Scientist: The target is a response regulator receiver from Thauera: MRILIVDDDPFAGQVAAAILEELGHDTMLCENAPDAAAQLGEGGNVDLIVCDMNMPLISGIELFRELRAQDCRIPFVLLSGDDAAGLLAAEPGLDACVLKDGDLDNNLARAVERIARVRAA

The starting minibinder is: SEELSELSRELIKKYRDMLYIFEELKKLAKRLPSEESEELKREFDEAKEEFFAAFREFREIFKEMKRALQ

Where do they meet?

Colleague: The binder's two helices cover a target patch that includes helical Ala33, Pro34, Ala37, Ala38 and Gly41, and loop residues Leu57 and Ile58, with Glu62, Glu66 and Gln70 alongside. Every structure and binding effect here is computed, with nothing measured. Mutations are always the binder's, and the residues they touch are the target's. Each trial is compared with the reference, the best design so far.

Scientist: Take Phe44Tyr, Phe51Leu and Arg56Asn. Phe44 touches Leu57; Phe51 touches Ala33, Pro34 and Ile58; Arg56 meets Gln70 and forms a salt bridge with Glu66. Is binding up, down or flat?

Colleague: Down, by prediction, with no reliable pose. Losing a ring on the hydrophobic patch or the charge pair could each contribute.

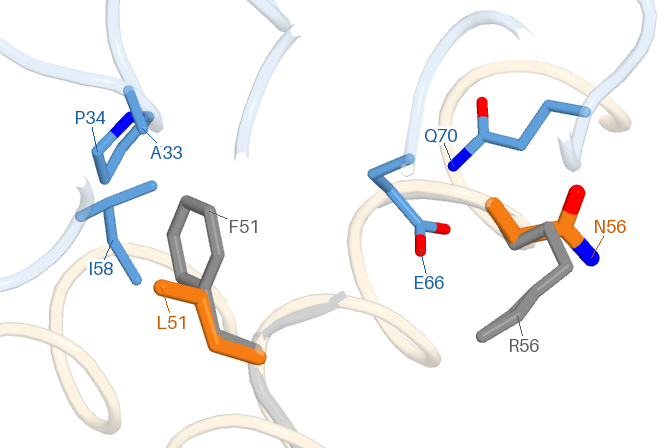
Phe51Leu and Arg56Asn near target Pro34, Ile58 and Glu66, with old side chains gray, new ones orange and target residues blue. The close-ups each come from a single predicted structure, whose polar contacts are dashed; the text counts only contacts that most of the models share.

Scientist: In Tyr15Phe, Phe22Trp and Phe62Ile, Tyr15 touches Ala38; Phe22 covers Asn32, Pro34, Leu57 and Ile58; Phe62 spans Gly41 to Gly43. Does binding improve or worsen?

Colleague: Neither; the prediction looks neutral. Phe15 and Trp22 keep those partners, while Ile62 keeps only Gly41 and some neighboring contacts fade. Aromatic swaps seem tolerable at 15 and 22.

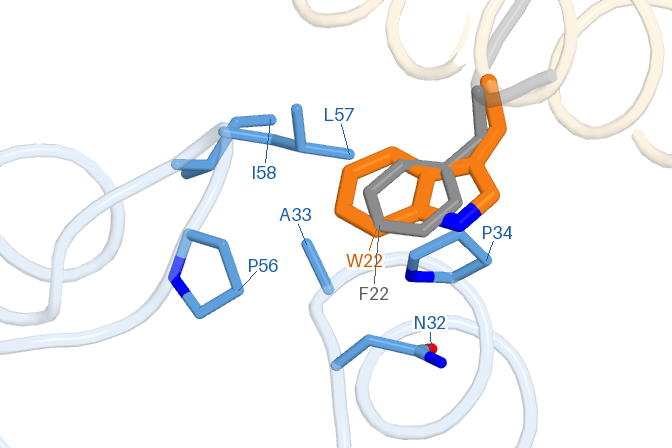
Phe22Trp beside target Asn32, Pro34, Leu57 and Ile58.

Scientist: Imagine Phe44Glu, Phe52Ile and Arg56Leu, with Phe52 lying against Ile58, Glu62 and Glu66, and the others placed as before. How would affinity compare?

Colleague: Predicted affinity is lower, and the placement uncertain. The Glu66 salt bridge becomes impossible, and an acid may suit greasy Leu57 poorly.

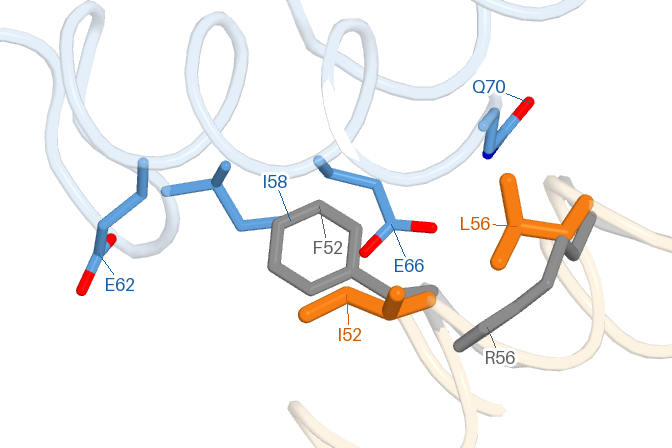
Phe52Ile and Arg56Leu, overlaid on the earlier pose, near target Ile58, Glu62 and Glu66.

Scientist: Leu19Trp, Phe22Ile, Phe51Tyr and Phe62Trp alter three residues touching Pro34, plus the one over Gly41. True or false: binding changes very little.

Colleague: False; predicted binding deteriorates, and no convincing pose emerges. Adding bulk at 19 and 51 while trimming 22 may spoil the fit around Pro34.

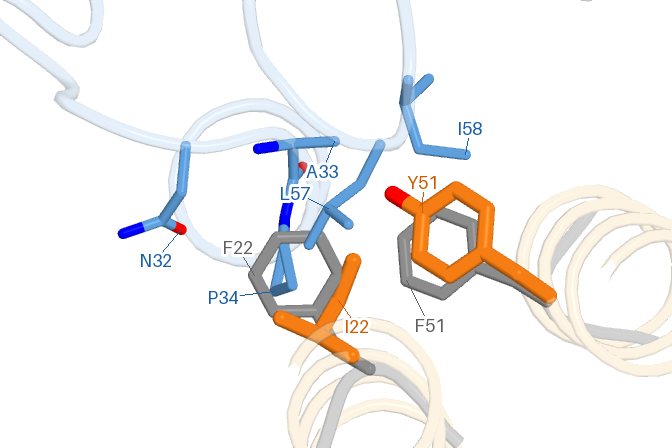
Phe22Ile and Phe51Tyr near target Pro34, Leu57 and Ile58.

Scientist: What happens with Phe22Leu, Phe51Tyr, Phe55Tyr and Phe58Trp? The first two share Pro34 and Ile58; Phe55 touches Ala37 and Leu67, and Phe58 touches Ala38 and Gly41.

Colleague: Binding probably deteriorates; the model cannot settle on a pose. Tyrosine hydroxyls are costly to bury without hydrogen-bond partners, which is one possible cause.

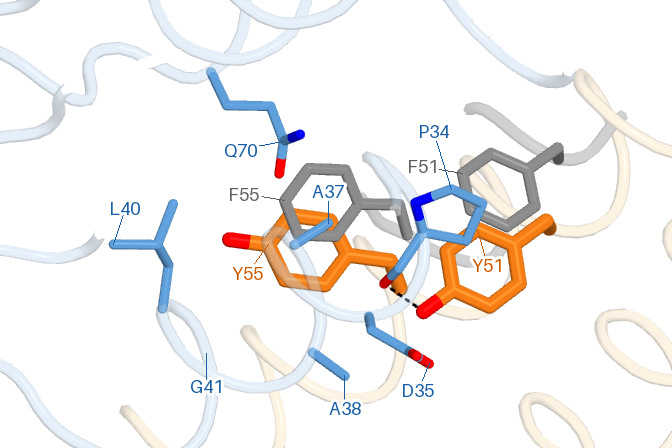
Phe55Tyr and Phe51Tyr near target Pro34, Ala37 and Ala38.

Scientist: Leu25 rests on Leu57 and Ile58, Phe51 on Pro34 and Ile58, and Phe58 and Phe62 share Gly41. Is binding diminished by Leu25Glu, Phe51Thr, Phe58Leu and Phe62Gln?

Colleague: Yes, it is predicted to be, and the docking is unreliable. Three rings vanish and polar groups arrive, presumably leaving hydrophobic surface poorly covered.

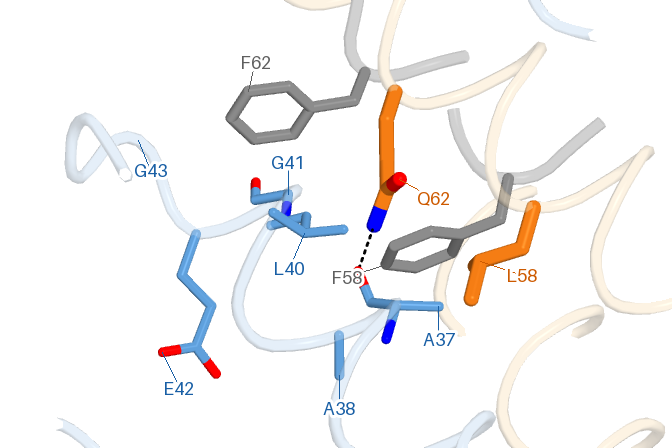
Phe62Gln and Phe58Leu near target Ala38, Gly41 and Glu42.

Scientist: Tyr15Asn, Arg56Gln and Phe62Tyr replace residues touching Ala38, Glu66 and Gly41, respectively. Up, down or flat?

Colleague: Down in the model, without a trustworthy pose. Glutamine can hydrogen-bond but cannot match Glu66's charge, and asparagine offers Ala38 little to pack against. Either might matter.

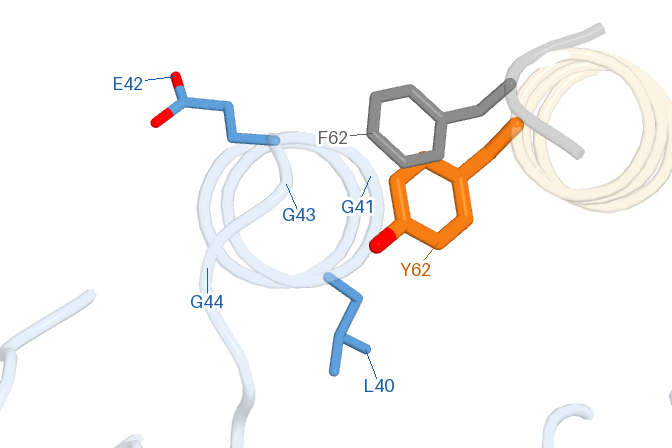
Phe62Tyr beside target Gly41, Glu42 and Gly43.

Scientist: Do Phe22Met, Arg56Ala and Phe58Val improve or worsen binding? The old residues touch the Pro34 and Leu57 patch, Glu66 and Ala38, respectively.

Colleague: They worsen predicted binding, leaving the pose unresolved. Methionine is hydrophobic but lacks a ring's broad face, and the other two shorten the binder's reach, so several losses may add up.

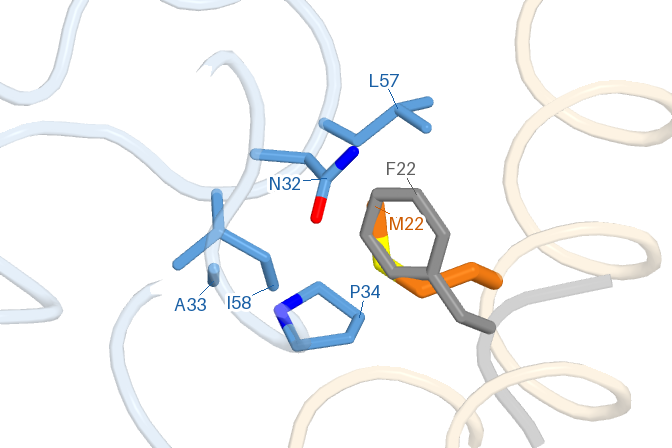
Phe22Met near target Asn32, Pro34, Leu57 and Ile58.

Scientist: Suppose we have Tyr15Phe, Phe58Tyr and Phe62Ala, where the old residues line the stretch from Ala38 to Gly43. How does affinity compare?

Colleague: Predicted affinity is comparable, so the reference stands. Phe15 and Tyr58 keep their partners, and even Ala62 reaches Gly41. A large ring at 62 appears dispensable.

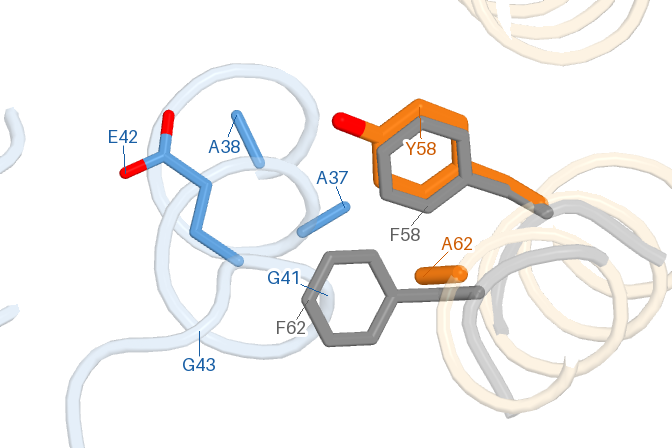
Phe58Tyr and Phe62Ala near target Ala38, Gly41 and Glu42.

Scientist: Consider Phe22Glu, Phe52Tyr and Arg59Met. Both phenylalanines touch Ile58, and Arg59 hydrogen-bonds to Gln70. True or false: little changes.

Colleague: False; computed binding deteriorates, with no dependable pose. Placing a charge among Pro34, Leu57 and Ile58 is a plausible cause, though it isn't isolated.

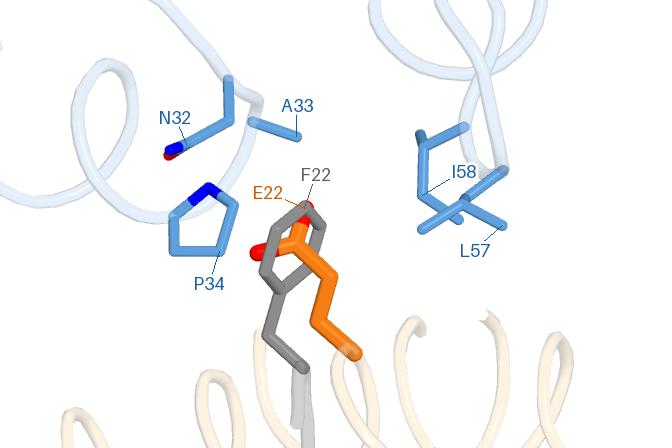
Phe22Glu near target Pro34, Leu57 and Ile58.

Scientist: What happens with Phe22Trp, Arg59Leu and Glu60Ser? Phe22 covers the Pro34 and Leu57 patch, Arg59 bonds to Gln70, and Glu60 has no lasting partner.

Colleague: Binding probably improves, and all three enter the reference. Trp22 keeps the same partners, Leu59 packs against Ala37 and Leu40, and Ser60 stays free. Binder Lys48 gains a hydrogen bond to target Leu57's backbone. Extra hydrophobic packing may help, but Trp22 also appeared in a neutral trial, and no single mutation earns the credit.

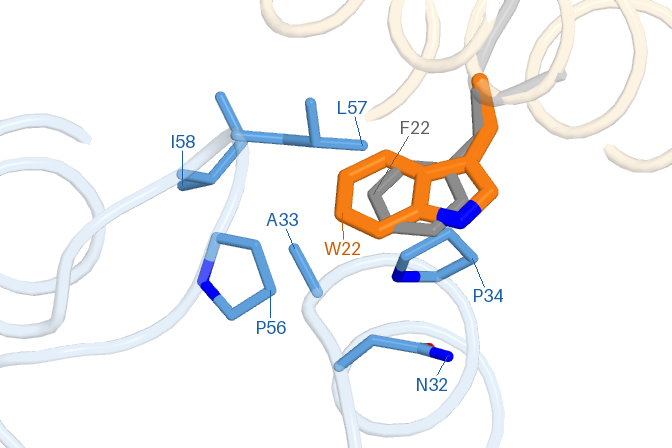
Phe22Trp beside target Asn32, Pro34, Leu57 and Ile58.

Scientist: Now Leu11Lys, Tyr15Phe, Phe52Leu and Phe62Ile. Leu11 has no steady partner; Tyr15 grazes Pro34, Asp35 and Ala38; Phe52 touches Ile58, Glu62 and Glu66; Phe62 touches Gly41 and Glu42. Is binding diminished?

Colleague: No; predicted binding is greatly enhanced, and all four carry forward. Lys11 hydrogen-bonds to Gly41's backbone, Phe15 packs on Ala38, Leu52 keeps Ile58 and Glu66, and Ile62 keeps Gly41. Binder Leu59 reaches target Leu67 and Gln70, and binder Lys63 pairs with target Asp71. Smaller side chains may let the helix settle and form these links.

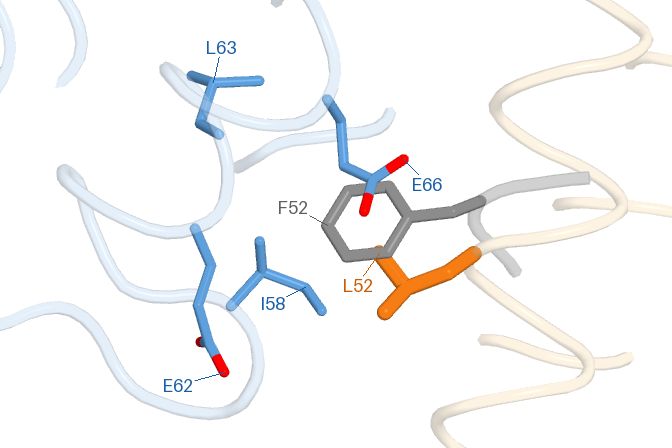
Phe52Leu near target Ile58, Glu62 and Glu66.

Scientist: Leu25Tyr, Lys26Gly and Phe44His all replace residues touching Leu57. Up, down or flat?

Colleague: Up, by prediction, and all three join the reference. Tyr25 both packs on Leu57 and hydrogen-bonds to its backbone, while binder Lys48 loses its bond there. Gly26 only brushes Leu57, and His44 has no steady contact. Tyrosine may suit a loop offering both a greasy side chain and exposed backbone, though its effect isn't isolated.

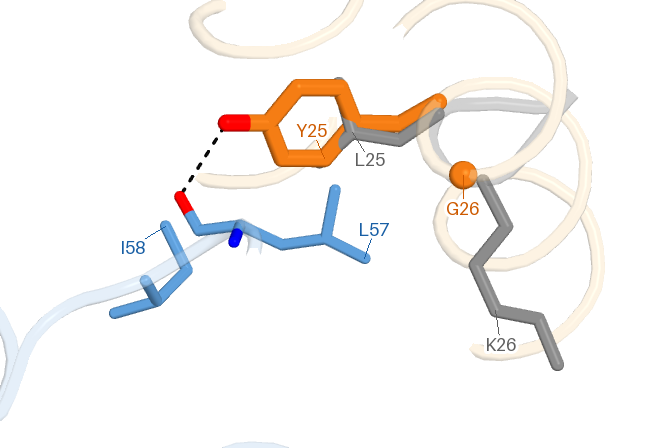
Leu25Tyr and Lys26Gly beside target Leu57 and Ile58.

Scientist: Met18 now touches Pro34; Leu52 touches Ile58 and Glu66; Phe55 touches Ala33, Ala37, Leu63 and Glu66. Do Met18Phe, Leu52Glu and Phe55Tyr improve or worsen binding?

Colleague: They worsen it sharply in the model, and no credible pose remains. Glu52 could repel Glu66, while Tyr55 may push a hydroxyl into a largely nonpolar space.

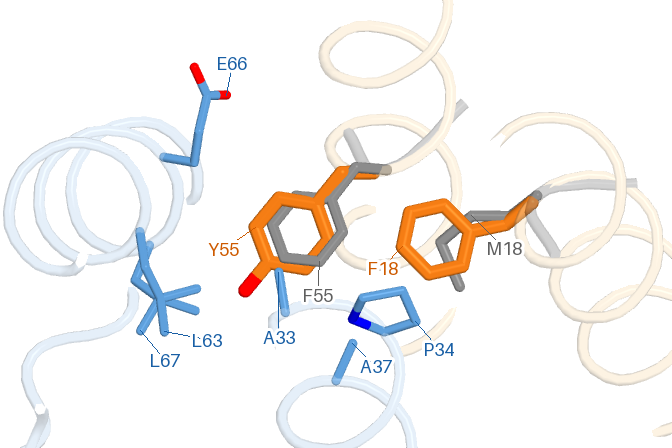
Phe55Tyr and Met18Phe, overlaid on the earlier pose, near target Pro34, Ala37 and Leu63.

Scientist: Picture Leu19Val, Gly26Arg and Phe51Asn. Leu19 touches Pro34, Gly26 skims Leu57, and Phe51 touches Pro34 and Ile58. How would affinity compare?

Colleague: Expected affinity is far lower, and the pose is uncertain. Shorter valine and polar asparagine probably leave Pro34 poorly covered.

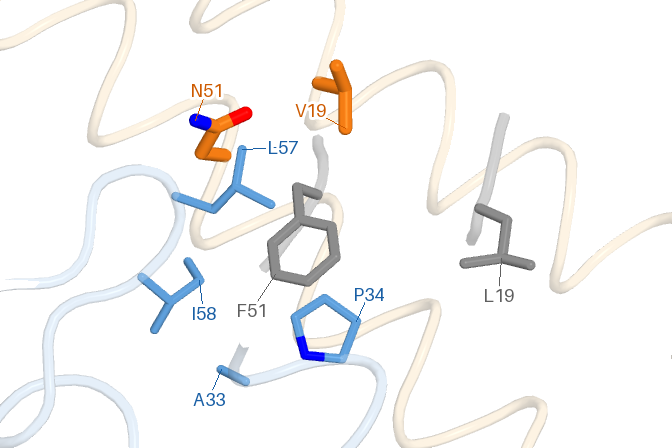
Phe51Asn and Leu19Val near target Pro34 and Ile58.

Scientist: In Trp22Ile, Tyr25Ile and Arg56Lys, the old rings share Leu57, and Arg56 pairs with Glu66. True or false: binding hardly changes.

Colleague: False; predicted binding deteriorates greatly. Lys56 preserves the salt bridge, but Ile22 retains only Leu57, Ile25 loses steady contact, and binder Lys11 loses target Gly41. The missing rings look the likelier cause.

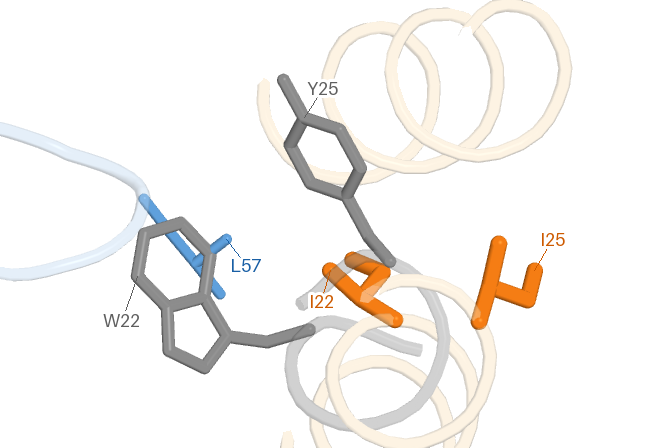
Trp22Ile and Tyr25Ile near target Leu57, with the old binder overlaid on the new pose.

Scientist: What happens with Phe15Ala, Tyr25Glu and Phe51Leu, given that these rings touch Ala38, Leu57, and Pro34 with Ile58, respectively?

Colleague: Binding probably deteriorates a great deal. The binder shifts, Ala15 and Glu25 make no lasting contact, and Leu51 merely grazes Leu57. Together, the rings seem to hold the pose in place.

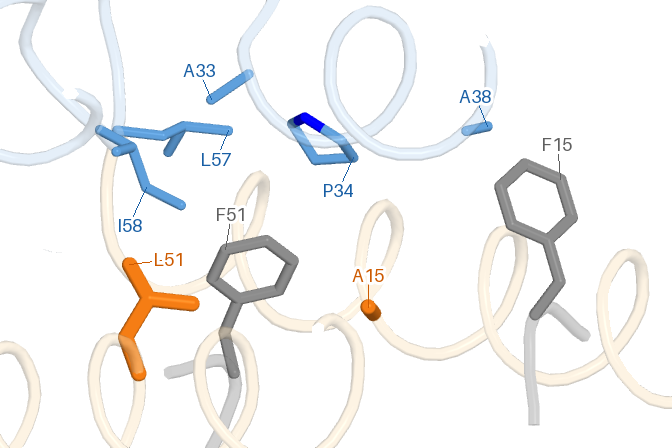
Phe51Leu and Phe15Ala near target Pro34, Ala38 and Ile58.

Scientist: Met18 touches Pro34, Ala29 brushes Leu57, and Phe55 sits between Ala37 and Leu63. Is binding diminished by Met18Phe, Ala29Val and Phe55Met?

Colleague: Yes, severely by prediction, with no reliable docking. All three stay hydrophobic, so shape may be responsible: Phe18 could crowd Pro34, or Met55 could fill the ring's space poorly.

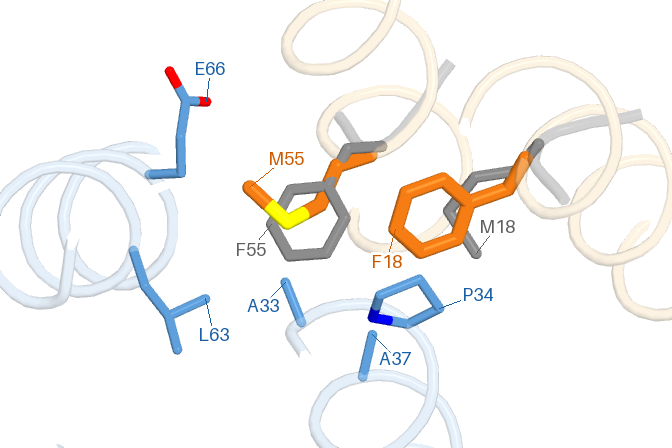
Phe55Met and Met18Phe near target Pro34, Ala37 and Leu63.

Scientist: Take Tyr25Leu, Gly26Arg, Glu38Pro and Phe58Tyr. Tyr25 bonds to Leu57, Gly26 skims it, Glu38 has no steady partner, and Phe58 touches Ala37 and Ala38. Up, down or flat?

Colleague: Down, by prediction. Leu25 and Arg26 pack on Leu57, Tyr58 keeps only Ala37, and Pro38 stays free. Tyr25's hydrogen bond goes, although binder Lys48 regains one to Leu57. Proline might also disturb its helix; the contacts alone don't settle the cause.

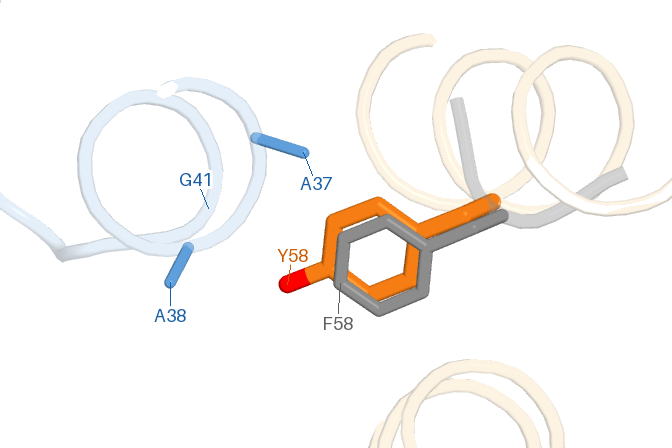
Phe58Tyr near target Ala37, Ala38 and Gly41.

Scientist: Which design is best overall?

Colleague: The reference that gained Leu25Tyr, Lys26Gly and Phe44His. It also carries Leu11Lys, Tyr15Phe, Phe22Trp, Phe52Leu, Arg59Leu, Glu60Ser and Phe62Ile. Its modelled interface is confident, and its predicted binding far exceeds the start's: SEELSELSREKIKKFRDMLYIWEEYGKLAKRLPSEESEELKREHDEAKEEFLAAFREFLSIIKEMKRALQ

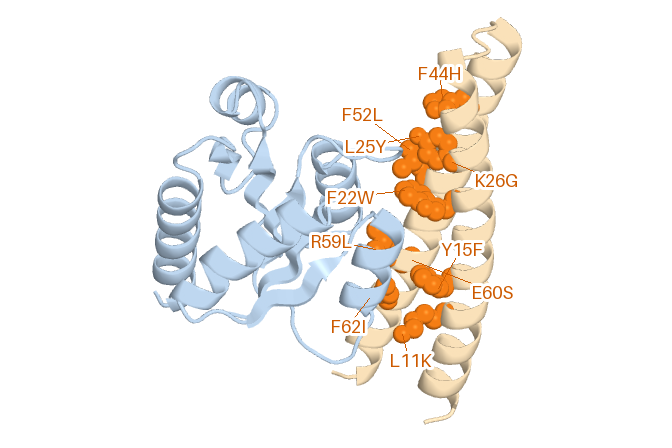
The final complex, with the target pale blue, the binder pale orange and side chains differing from the start as orange spheres.

Scientist: What does this target want from a binder?

Colleague: The predictions favor aromatic cover for its hydrophobic patch: binder Trp22 and Phe51 over target Pro34 and Ile58, Phe55 against Ala37 and Leu63, and Phe15 and Phe58 on Ala38. Moderate-sized nonpolar residues fill in at binder positions 18, 19, 52, 59 and 62.

Around that core, they favor binder Tyr25 bonding to target Leu57's backbone, and positive charges: Lys48, Arg56 and Lys63 pair with target Glu62, Glu66 and Asp71, while Lys11 and Lys66 reach the backbone of target Gly41 and Leu40.

They disfavor losing the ring at binder position 22, replacing Phe51 or Phe55 even with tyrosine, putting acids against the patch, and removing the positive charge at 56. Since mutations always come in groups, each preference remains an inference.